# Fitting an antibody to prefoldin subunit alpha

The site posed a mixed chemical problem: helices bearing both hydrophobic and basic side chains lay beside two strands and a loop with exposed backbone. The target was prefoldin subunit alpha from an unclassified member of Candidatus Micrarchaeota, and the binder was an antibody Fv. All structures and binding outcomes were computed, not measured.

Target sequence: MDEKEYAYRGLQAQAMDIQQQLQSLQALMAECSAAGKALENLKSDAIFPIGSGVLVPATTRGGKVLVEIGAGLVAEKTREEARAILKAKAEKLEYAFGRAEAALKEAARRMAELESSMK

Starting Fv: VH: EVQLVQSGAEVKKPGSSVKVSCKASGGTFLEYLFSWVRQAPGQGLEWMGVIGPPEDLRNYAQKFQGRVTITADESTSTAYMELSSLRSEDTAVYYCARFDEIYQAFFYWGQGTLVTVSS VL: NFMLTQPHSVSESPGKTVTISCTRSSGLISLSFVQWYQQRPGSAPTTVIYEDDERPSGVPDRFSGSIDSSSNSASLTISGLKTEDEADYYCQSDEGSGDGIVFGGGTKLTVL

Modelled complex:
């Protein structure tokens, strides 16, 4: 395998990995958006899906929710504080998505250059 | 100005326990997430765990689960780390540090406490 | 659980630029903030980068941080190297789902 073909295969593997990253980021962004909407419409009596078609009826505590705050800790936050945290997370996800998109475009550009030089 | 002042160096026998203190001044104690990080001679930094005093939130690194206890005393603005069943491998400098929930960083560190475990 | 892998040592001449890498073994590096710490012998670490690329007050602008999605890594870049930059450097990130904080293994920077 010559040097250019080896480099092309390396870029192809990177592009596939970045594509998977983009799919994961899109799913996380959708989850973040859904959490924001759920938080806005949260009622004291609600039905919560827990997976595979199983749902749990539950009663929510008053005006606070539990939010991950880093270092493996979960703390009680007001709904307004939780909304601010979700907004910051969404901004981080959008930034990560933009970086991954730029990386994919660059990998595709380099692959096209190598293909051209190999005919 | 936030300052973290730790207790002095200790020499301990294998099988015993050590309790290191970290007195905070400046800022609001109830907003502190106190973390403990150790460093064996010539080795890297190793996170041990964290406490958040207002809600008594705690998380320990899996390696230290069952041997470490992190506590806080609001009345004296002091956090503590107790490590039990000491072994020679526990010889290290033990740092307390404030974890910043907003920036996810350790901006303030104590001076470190050398704990030597030897027969 | 994940690991943050750094080179054991790097060296470069004064006035030059060095880059220290920090590669995350699982999960996306870009989903958690990456911090960088400088530690001189006998001293506690000090923060030189937080939130991937922000500098605390008092840290010179020749210190910069970046994220590379294609290699799943973070980098600390120090330009205009000075002899005072000779230290150990650690990256740090969060596990995300409850296992807490992870530090990289550390990199000894030698300025010669």
């Amino acid at each position: 395998m010559d040097e250019k073909e080896y480099a092309y295969r390396g870029l192809q593997a990177q592009a596939m990995d970045i594509q998977q990253q983009l799919q994961s980021l899109q799913a996380l962004m959708a989850e973040c958006s859904a959490a924001g909407k759920a938080l806005e419409n949260l009622k004291s009596d609600a039905i919560f899906p827990i997976g595979s078609g199983v749902l749990v009826p539950a009663t929510t505590r008053g005006g606070k929710v539990l939010v991950e705050i880093g270092a493996g800790l979960v703390a009680e936050k007001t709904r307004e504080e939780a909304r601010a945290i979700l907004k910051a997370k969404a901004e981080k996800l959008e930034y990560a998505f933009g970086r991954a998109e730029a990386a994919l475009k660059e990998a595709a550009r380099r692959m096209a250059e190598l293909e051209s030089s190999m005919k | 100005e936030v300052q973290l002042v730790q207790s002095g160096a200790e020499v301990k026998k294998p099988g015993s326990s050590v309790k290191v203190s970290c007195k905070a001044s400046g800022g609001t104690f109830l907003e502190y997430l106190f973390s403990w990080v150790r460093q064996a001679p010539g080795q890297g930094l190793e996170w041990m765990g964290v406490i958040g005093p207002p809600e008594d939130l705690r998380n320990y690194a899996q390696k230290f689960q069952g041997r470490v206890t992190i506590t806080a005393d609001e009345s004296t603005s002091t956090a503590y780390m107790e490590l039990s069943s000491l072994r020679s491998e526990d010889t290290a400098v033990y740092y307390c540090a404030r974890f910043d929930e907003i920036y996810q960083a350790f901006f303030y560190w104590g001076q470190g406490t050398l704990v030597t475990v030897s027969s | 659980n994940f690991m943050l892998t750094q080179p054991h040592s790097v060296s470069e001449s004064p006035g030059k630029t060095v880059t220290i890498s920090c590669t995350r073994s699982s999960g996306l590096i870009s989903l958690s903030f990456v911090q960088w710490y400088q530690q001189r012998p006998g001293s506690a670490p000090t923060t030189v980068i937080y939130e991937d690329d922000e500098r605390p007050s008092g840290v010179p602008d020749r210190f910069s941080g970046s994220i590379d999605s294609s290699s799943n890594s973070a980098s600390l870049t120090i330009s205009g190297l000075k002899t005072e930059d000779e230290a150990d450097y650690y990256c740090q990130s969060d596990e995300g789902s409850g296992d807490g904080i992870v530090f990289g293994g550390g990199t000894k920077l030698t300025v010669l």

H: and L: mark the binder's heavy and light chains, each numbered sequentially; target residues have no prefix.

## Aspartate in place of L:Ser30

In CDR-L1, L:Ser30 lay against Ala96 and hydrogen-bonded to Lys92 through its backbone. Aspartate here probably made little difference to predicted binding. It kept both contacts and added a salt bridge to Arg99, perhaps offset by the cost of desolvating its charge. The starting design remained the current lead.

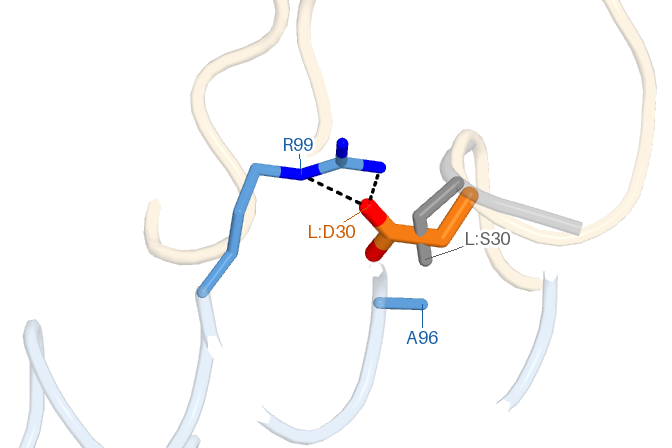
Aspartate (orange) in place of L:Ser30 (gray), with target residues Ala96 and Arg99 (blue). The close-ups each come from a single predicted structure, whose polar contacts are dashed; some don't hold up in repeat predictions, and the text doesn't count them.

## Aspartate in place of H:Gly52

H:Gly52, in CDR-H2, had no persistent target contact. In the calculations, aspartate appeared to compromise binding. It only grazed Ile69 and Leu73, hydrophobic neighbors unlikely to compensate a carboxylate for lost water.

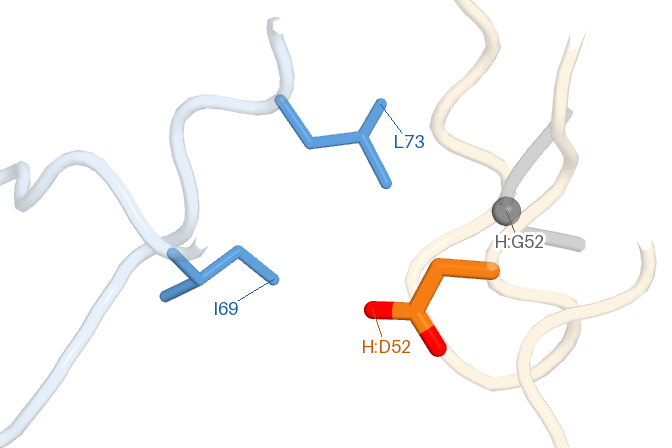
Aspartate in place of H:Gly52, with Ile69 and Leu73.

## Aspartate in place of H:Asn59

H:Asn59, in CDR-H2, hydrogen-bonded to the Ala71 backbone and rested against Gly72. With aspartate, the binder's predicted hold loosened greatly. No reliable binding geometry emerged. Aspartate lacks asparagine's amide donor, so a lost hydrogen bond or the added charge may have been responsible.

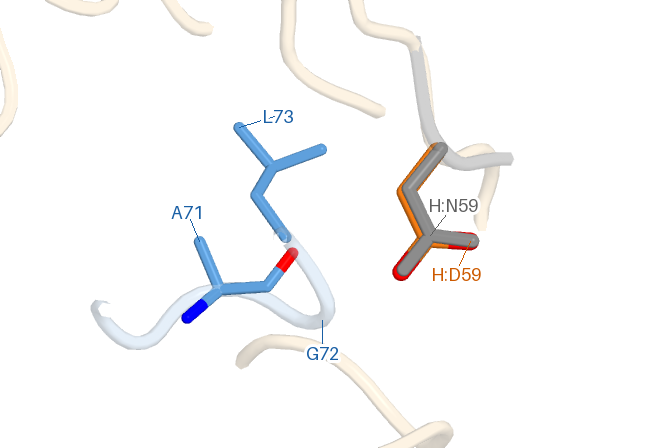
Aspartate in place of H:Asn59, with Ala71, Gly72 and Leu73.

## Tyrosine in place of L:Ser30

This substitution replaced the small serine touching Lys92 and Ala96. When it came to tyrosine, predicted binding got worse. The new residue kept those contacts, hydrogen-bonded to Gln21 and met Leu25, so the contacts did not explain the decline.

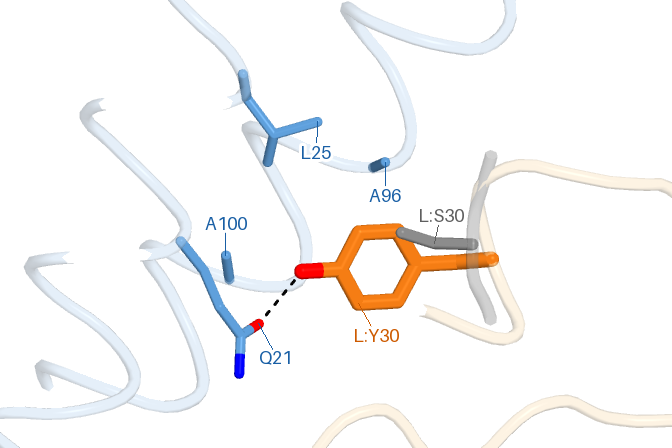
Tyrosine in place of L:Ser30, with Gln21, Leu25, Ala96 and Ala100.

## Introducing H:Val57, H:Tyr59, L:Met30 and L:Lys94

This variant had valine in place of H:Leu57, tyrosine in place of H:Asn59, methionine in place of L:Ser30 and lysine in place of L:Asp94. The leucine had touched Ala75, the serine Lys92 and Ala96, and the other two the Ala71 backbone. The combination was predicted to be highly unfavorable for binding. The Fv could not be placed reliably, possibly because both hydrogen-bond partners of Ala71 had changed.

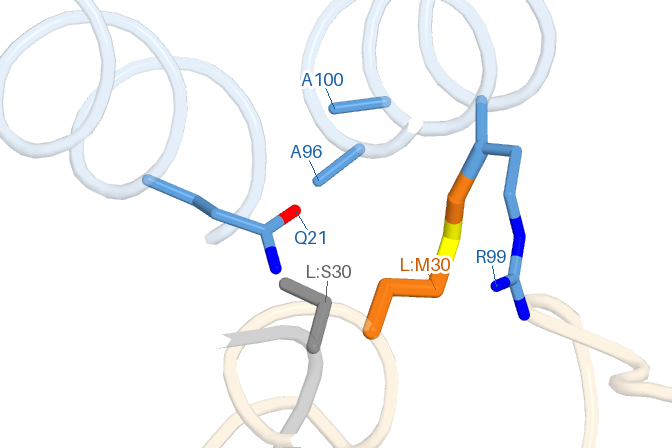
Methionine in place of L:Ser30, with Gln21, Ala96, Arg99 and Ala100.

## Valine in place of L:Leu31

L:Leu31, in CDR-L1, lay against Leu25 and Leu28. Engineered into the current lead, valine tightened predicted binding, and it was carried forward. It contacted Leu93 instead, suggesting that a shorter, branched side chain fitted better between the helices.

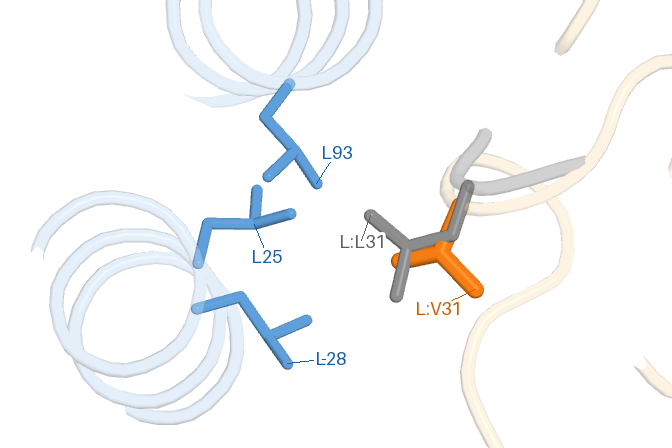
Valine in place of L:Leu31, with Leu25, Leu28 and Leu93.

## Introducing L:Ile28, L:Asp30, L:Glu32 and L:Gly99

CDR-L1 received isoleucine in place of L:Leu28, aspartate in place of L:Ser30 and glutamate in place of L:Ser32, while CDR-L3 received glycine in place of L:Asp99. The leucine had touched Gln21 and Leu25; L:Ser30 had bonded to Lys92, which L:Ser32 only brushed; L:Asp99 had skimmed Gly72. Together, these substitutions probably improved binding, by a large computed margin, and the variant became the current lead.

L:Asp30 formed salt bridges with Lys92 and Arg99, and L:Gly99 made a backbone-to-backbone hydrogen bond with Gly72. L:Ile28 and L:Glu32 kept their predecessors' contacts. Elsewhere, L:Val31 reached Leu28 and framework L:Ser69 bonded to the Ala100 backbone. Charge pairing and glycine's flexibility plausibly helped, but no single substitution could be credited, and L:Asp30 alone had earlier been neutral.

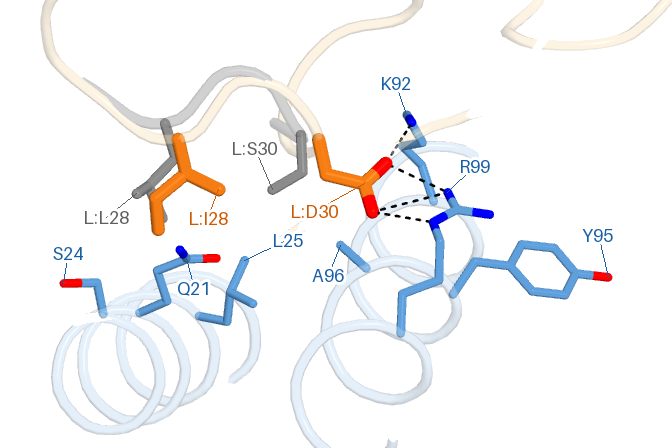
Aspartate in place of L:Ser30 and isoleucine in place of L:Leu28, with Gln21, Leu25, Lys92 and Arg99.

## Introducing H:Val33, H:Ile58, L:Trp30 and L:Asp33

Next came valine in place of H:Leu33, isoleucine in place of H:Arg58, tryptophan in place of L:Asp30 and aspartate in place of L:Phe33. Both heavy-chain residues had touched Leu73, the arginine marginally, and both light-chain residues had engaged Lys92. As modeled, the set appeared to compromise binding severely. L:Asp33 paired with Lys92, but L:Trp30 retained only Ala96 and H:Val33 scarcely reached Leu73. The new salt bridge apparently could not repay the lost pairing and packing.

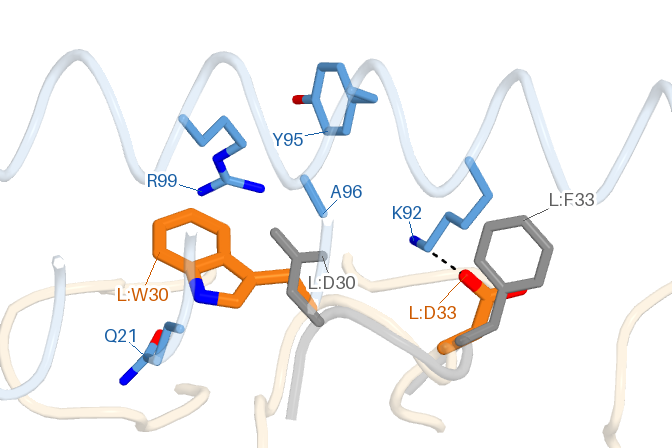
Tryptophan in place of L:Asp30 and aspartate in place of L:Phe33, with Lys92, Ala96 and Arg99.

## Introducing H:Ile50, H:Val101, L:Glu30 and L:Val94

This variant put isoleucine in place of H:Val50, glutamate in place of L:Asp30 and valine in place of both H:Glu101 and L:Asp94. H:Val50 had touched Leu73, L:Asp30 had bridged Lys92 and Arg99, H:Glu101 had paired with Lys77, and L:Asp94 had bonded to Ala71. With these changes, the predicted hold loosened sharply. No dependable complex resulted, perhaps because valine could supply neither polar interaction it replaced.

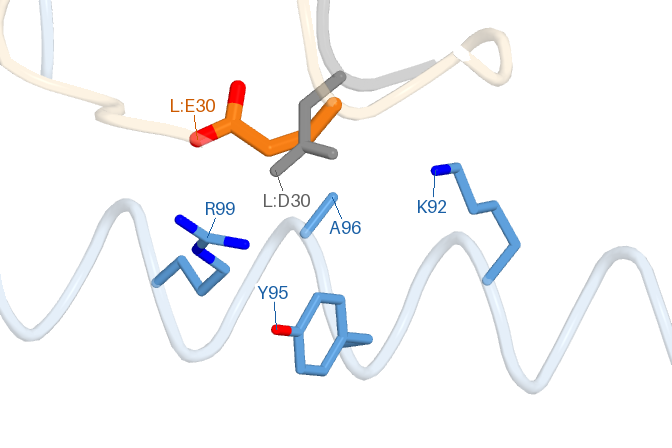
Glutamate in place of L:Asp30, with Lys92, Tyr95, Ala96 and Arg99.

## Introducing H:Phe57, H:Leu58, L:Trp30 and L:Asn94

Phenylalanine in place of H:Leu57 and leucine in place of H:Arg58 changed residues facing the Leu73–Ala75 strand. Tryptophan in place of L:Asp30 and asparagine in place of L:Asp94 changed partners of the basic helix and Ala71, respectively. For this combination, predicted binding got much worse. L:Asn94 kept its hydrogen bond, but H:Phe57 lost Leu73, L:Trp30 formed no salt bridges, and L:Asp52 parted from Arg99. Weakened charge pairing likely contributed.

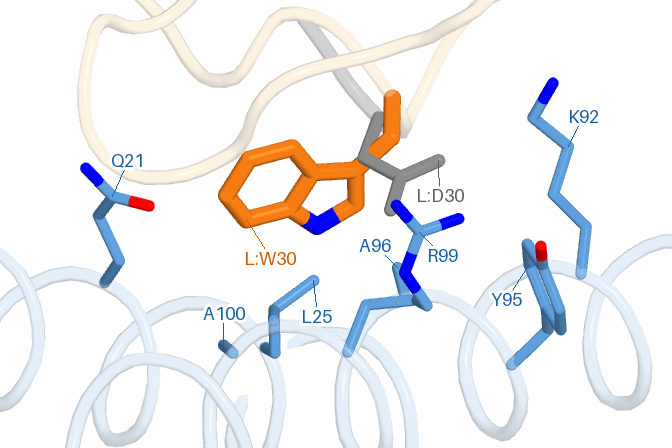
Tryptophan in place of L:Asp30, with Lys92, Ala96 and Arg99.

## Introducing H:Thr58, H:Asp101, L:Leu28 and L:Thr99

Threonine stood in place of both H:Arg58, which had grazed Leu73, and L:Gly99, which had bonded to Gly72. Aspartate stood in place of H:Glu101, the partner of Lys77, and leucine in place of L:Ile28, which had touched Gln21 and Leu25. The set was strongly unfavorable for predicted binding. These positions lost their contacts with Gly72, Lys77 and Gln21. Aspartate may have been too short, and threonine too constrained to mimic glycine.

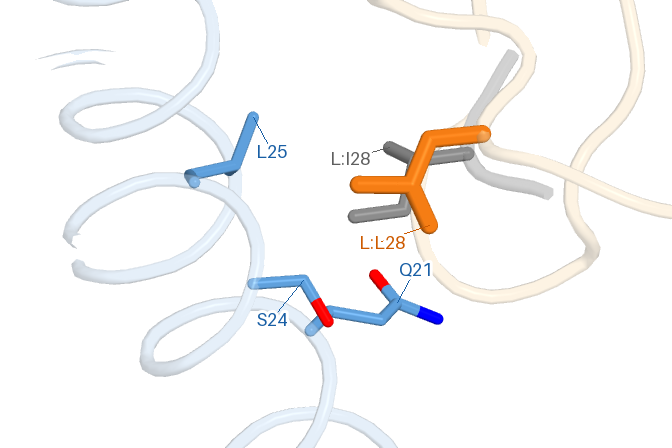
Leucine in place of L:Ile28, with Gln21, Ser24 and Leu25.

## Introducing H:Val105, L:Tyr33, L:Gly97 and L:Ile98

This variant had valine in place of H:Ala105, tyrosine in place of L:Phe33, glycine in place of L:Ser97 and isoleucine in place of L:Gly98. Only the phenylalanine had made firm contact, with Lys92. Built into the current lead, the substitutions roughly preserved predicted binding and were not retained. Tyrosine kept a ring against Lys92 and the others stayed peripheral, which may explain the tolerance.

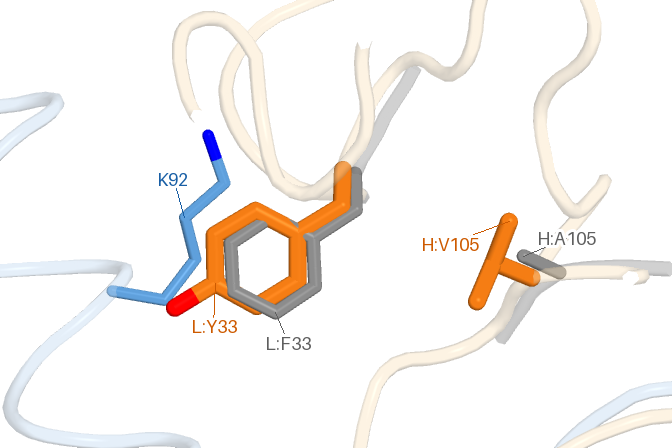
Tyrosine in place of L:Phe33 and valine in place of H:Ala105, with Lys92.

## Introducing H:Phe50, H:Val101, L:Phe28 and L:Gln99

Phenylalanine went in place of both H:Val50, beside Leu73, and L:Ile28, beside Gln21 and Leu25. Valine in place of H:Glu101 and glutamine in place of L:Gly99 altered the partners of Lys77 and Gly72. This set probably impaired binding, with a large predicted loss. The binding geometry was uncertain, leaving crowding and lost polar bonds as conjectures.

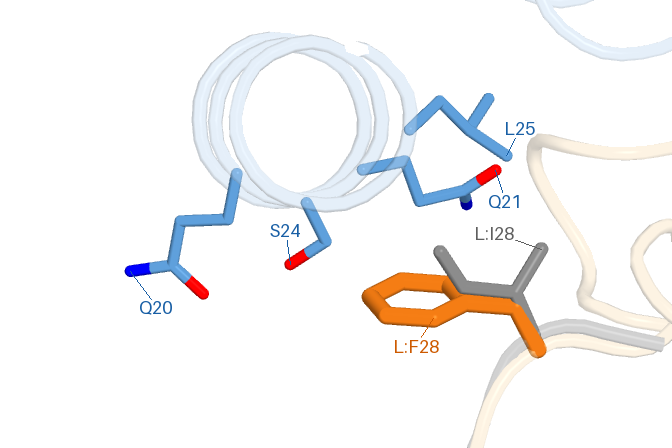
Phenylalanine in place of L:Ile28, overlaid on the earlier design's pose, with Gln20, Gln21, Ser24 and Leu25.

## Introducing H:Thr57, L:Thr28, L:Tyr30 and L:Leu31

Threonine stood in place of both H:Leu57, along Leu73–Ala75, and L:Ile28, against Gln21 and Leu25. Tyrosine stood in place of the salt-bridging L:Asp30, and leucine in place of L:Val31, against Leu28 and Leu93. By calculation, these changes appeared to compromise binding greatly. H:Thr57 merely skimmed the strand, L:Thr28 lost Leu25, L:Leu31 lost Leu93, and L:Tyr30 made no salt bridges. Several losses probably added together.

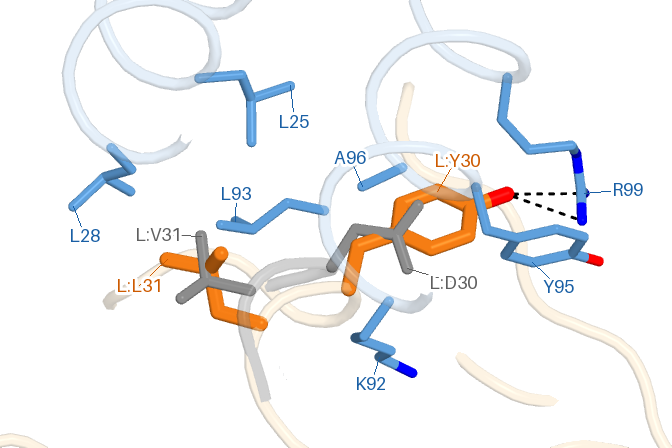
Tyrosine in place of L:Asp30 and leucine in place of L:Val31, with Leu28, Lys92, Leu93 and Arg99.

## Glutamate in place of L:Asp30

L:Asp30 had bridged Lys92 and Arg99 while touching Ala96. With glutamate, one methylene longer, the predicted hold loosened greatly. Only its Ala96 contact survived, while L:Val31 lost Leu93 and L:Ser69 lost its bond to Ala100. Because charge was unchanged, this lone substitution suggested that side-chain length was critical.

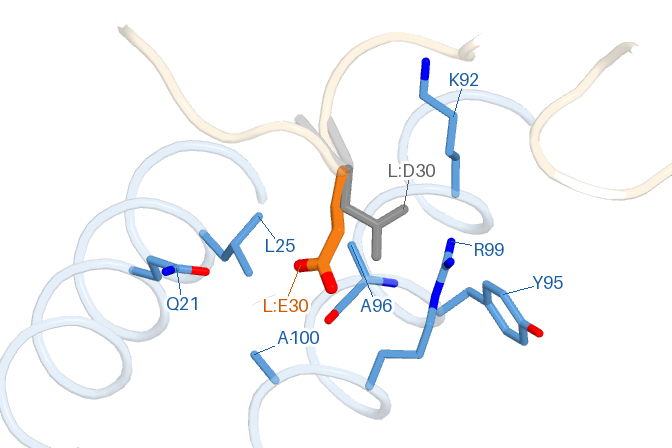
Glutamate in place of L:Asp30, with Lys92, Ala96, Arg99 and Ala100.

## What the predictions favored

The best design, predicted to bind far better than the start, carried L:Ile28, L:Asp30, L:Val31, L:Glu32 and L:Gly99.

Final Fv: VH: EVQLVQSGAEVKKPGSSVKVSCKASGGTFLEYLFSWVRQAPGQGLEWMGVIGPPEDLRNYAQKFQGRVTITADESTSTAYMELSSLRSEDTAVYYCARFDEIYQAFFYWGQGTLVTVSS VL: NFMLTQPHSVSESPGKTVTISCTRSSGIIDVEFVQWYQQRPGSAPTTVIYEDDERPSGVPDRFSGSIDSSSNSASLTISGLKTEDEADYYCQSDEGSGGGIVFGGGTKLTVL

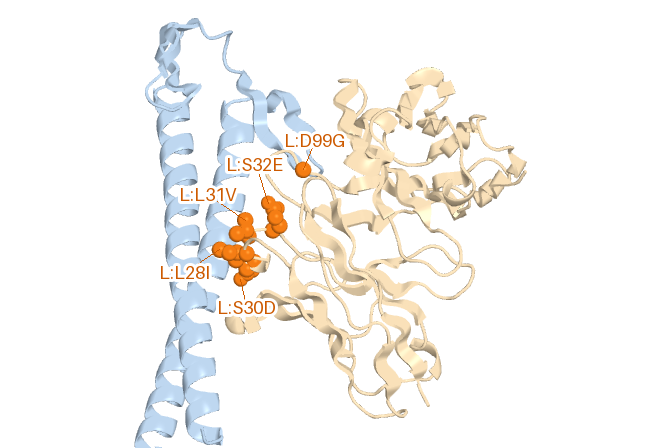
The final complex, with the target pale blue, the binder pale orange and the substituted side chains as orange spheres.

Against the helices, the predictions favored aliphatic side chains at L:28 and L:31, particularly valine at the latter, and aspartates at L:30 and L:52 to pair with Lys92 and Arg99. Either phenylalanine or tyrosine appeared acceptable at L:33.

Along the strands and loop, the favored design placed H:Leu33, H:Val50 and H:Leu57 on Leu73, set H:Phe99 and L:Ile101 against Ala71, and paired H:Glu101 with Lys77. H:Asn59, H:Gln104, L:Asp94 and L:Gly99 hydrogen-bonded to the target's backbone. Most of these positions were never varied alone, so their individual requirements remained tentative.

The clearest predicted liabilities were aspartate at H:52 or H:59, and a longer or bulkier residue at L:30, even one bearing the same charge.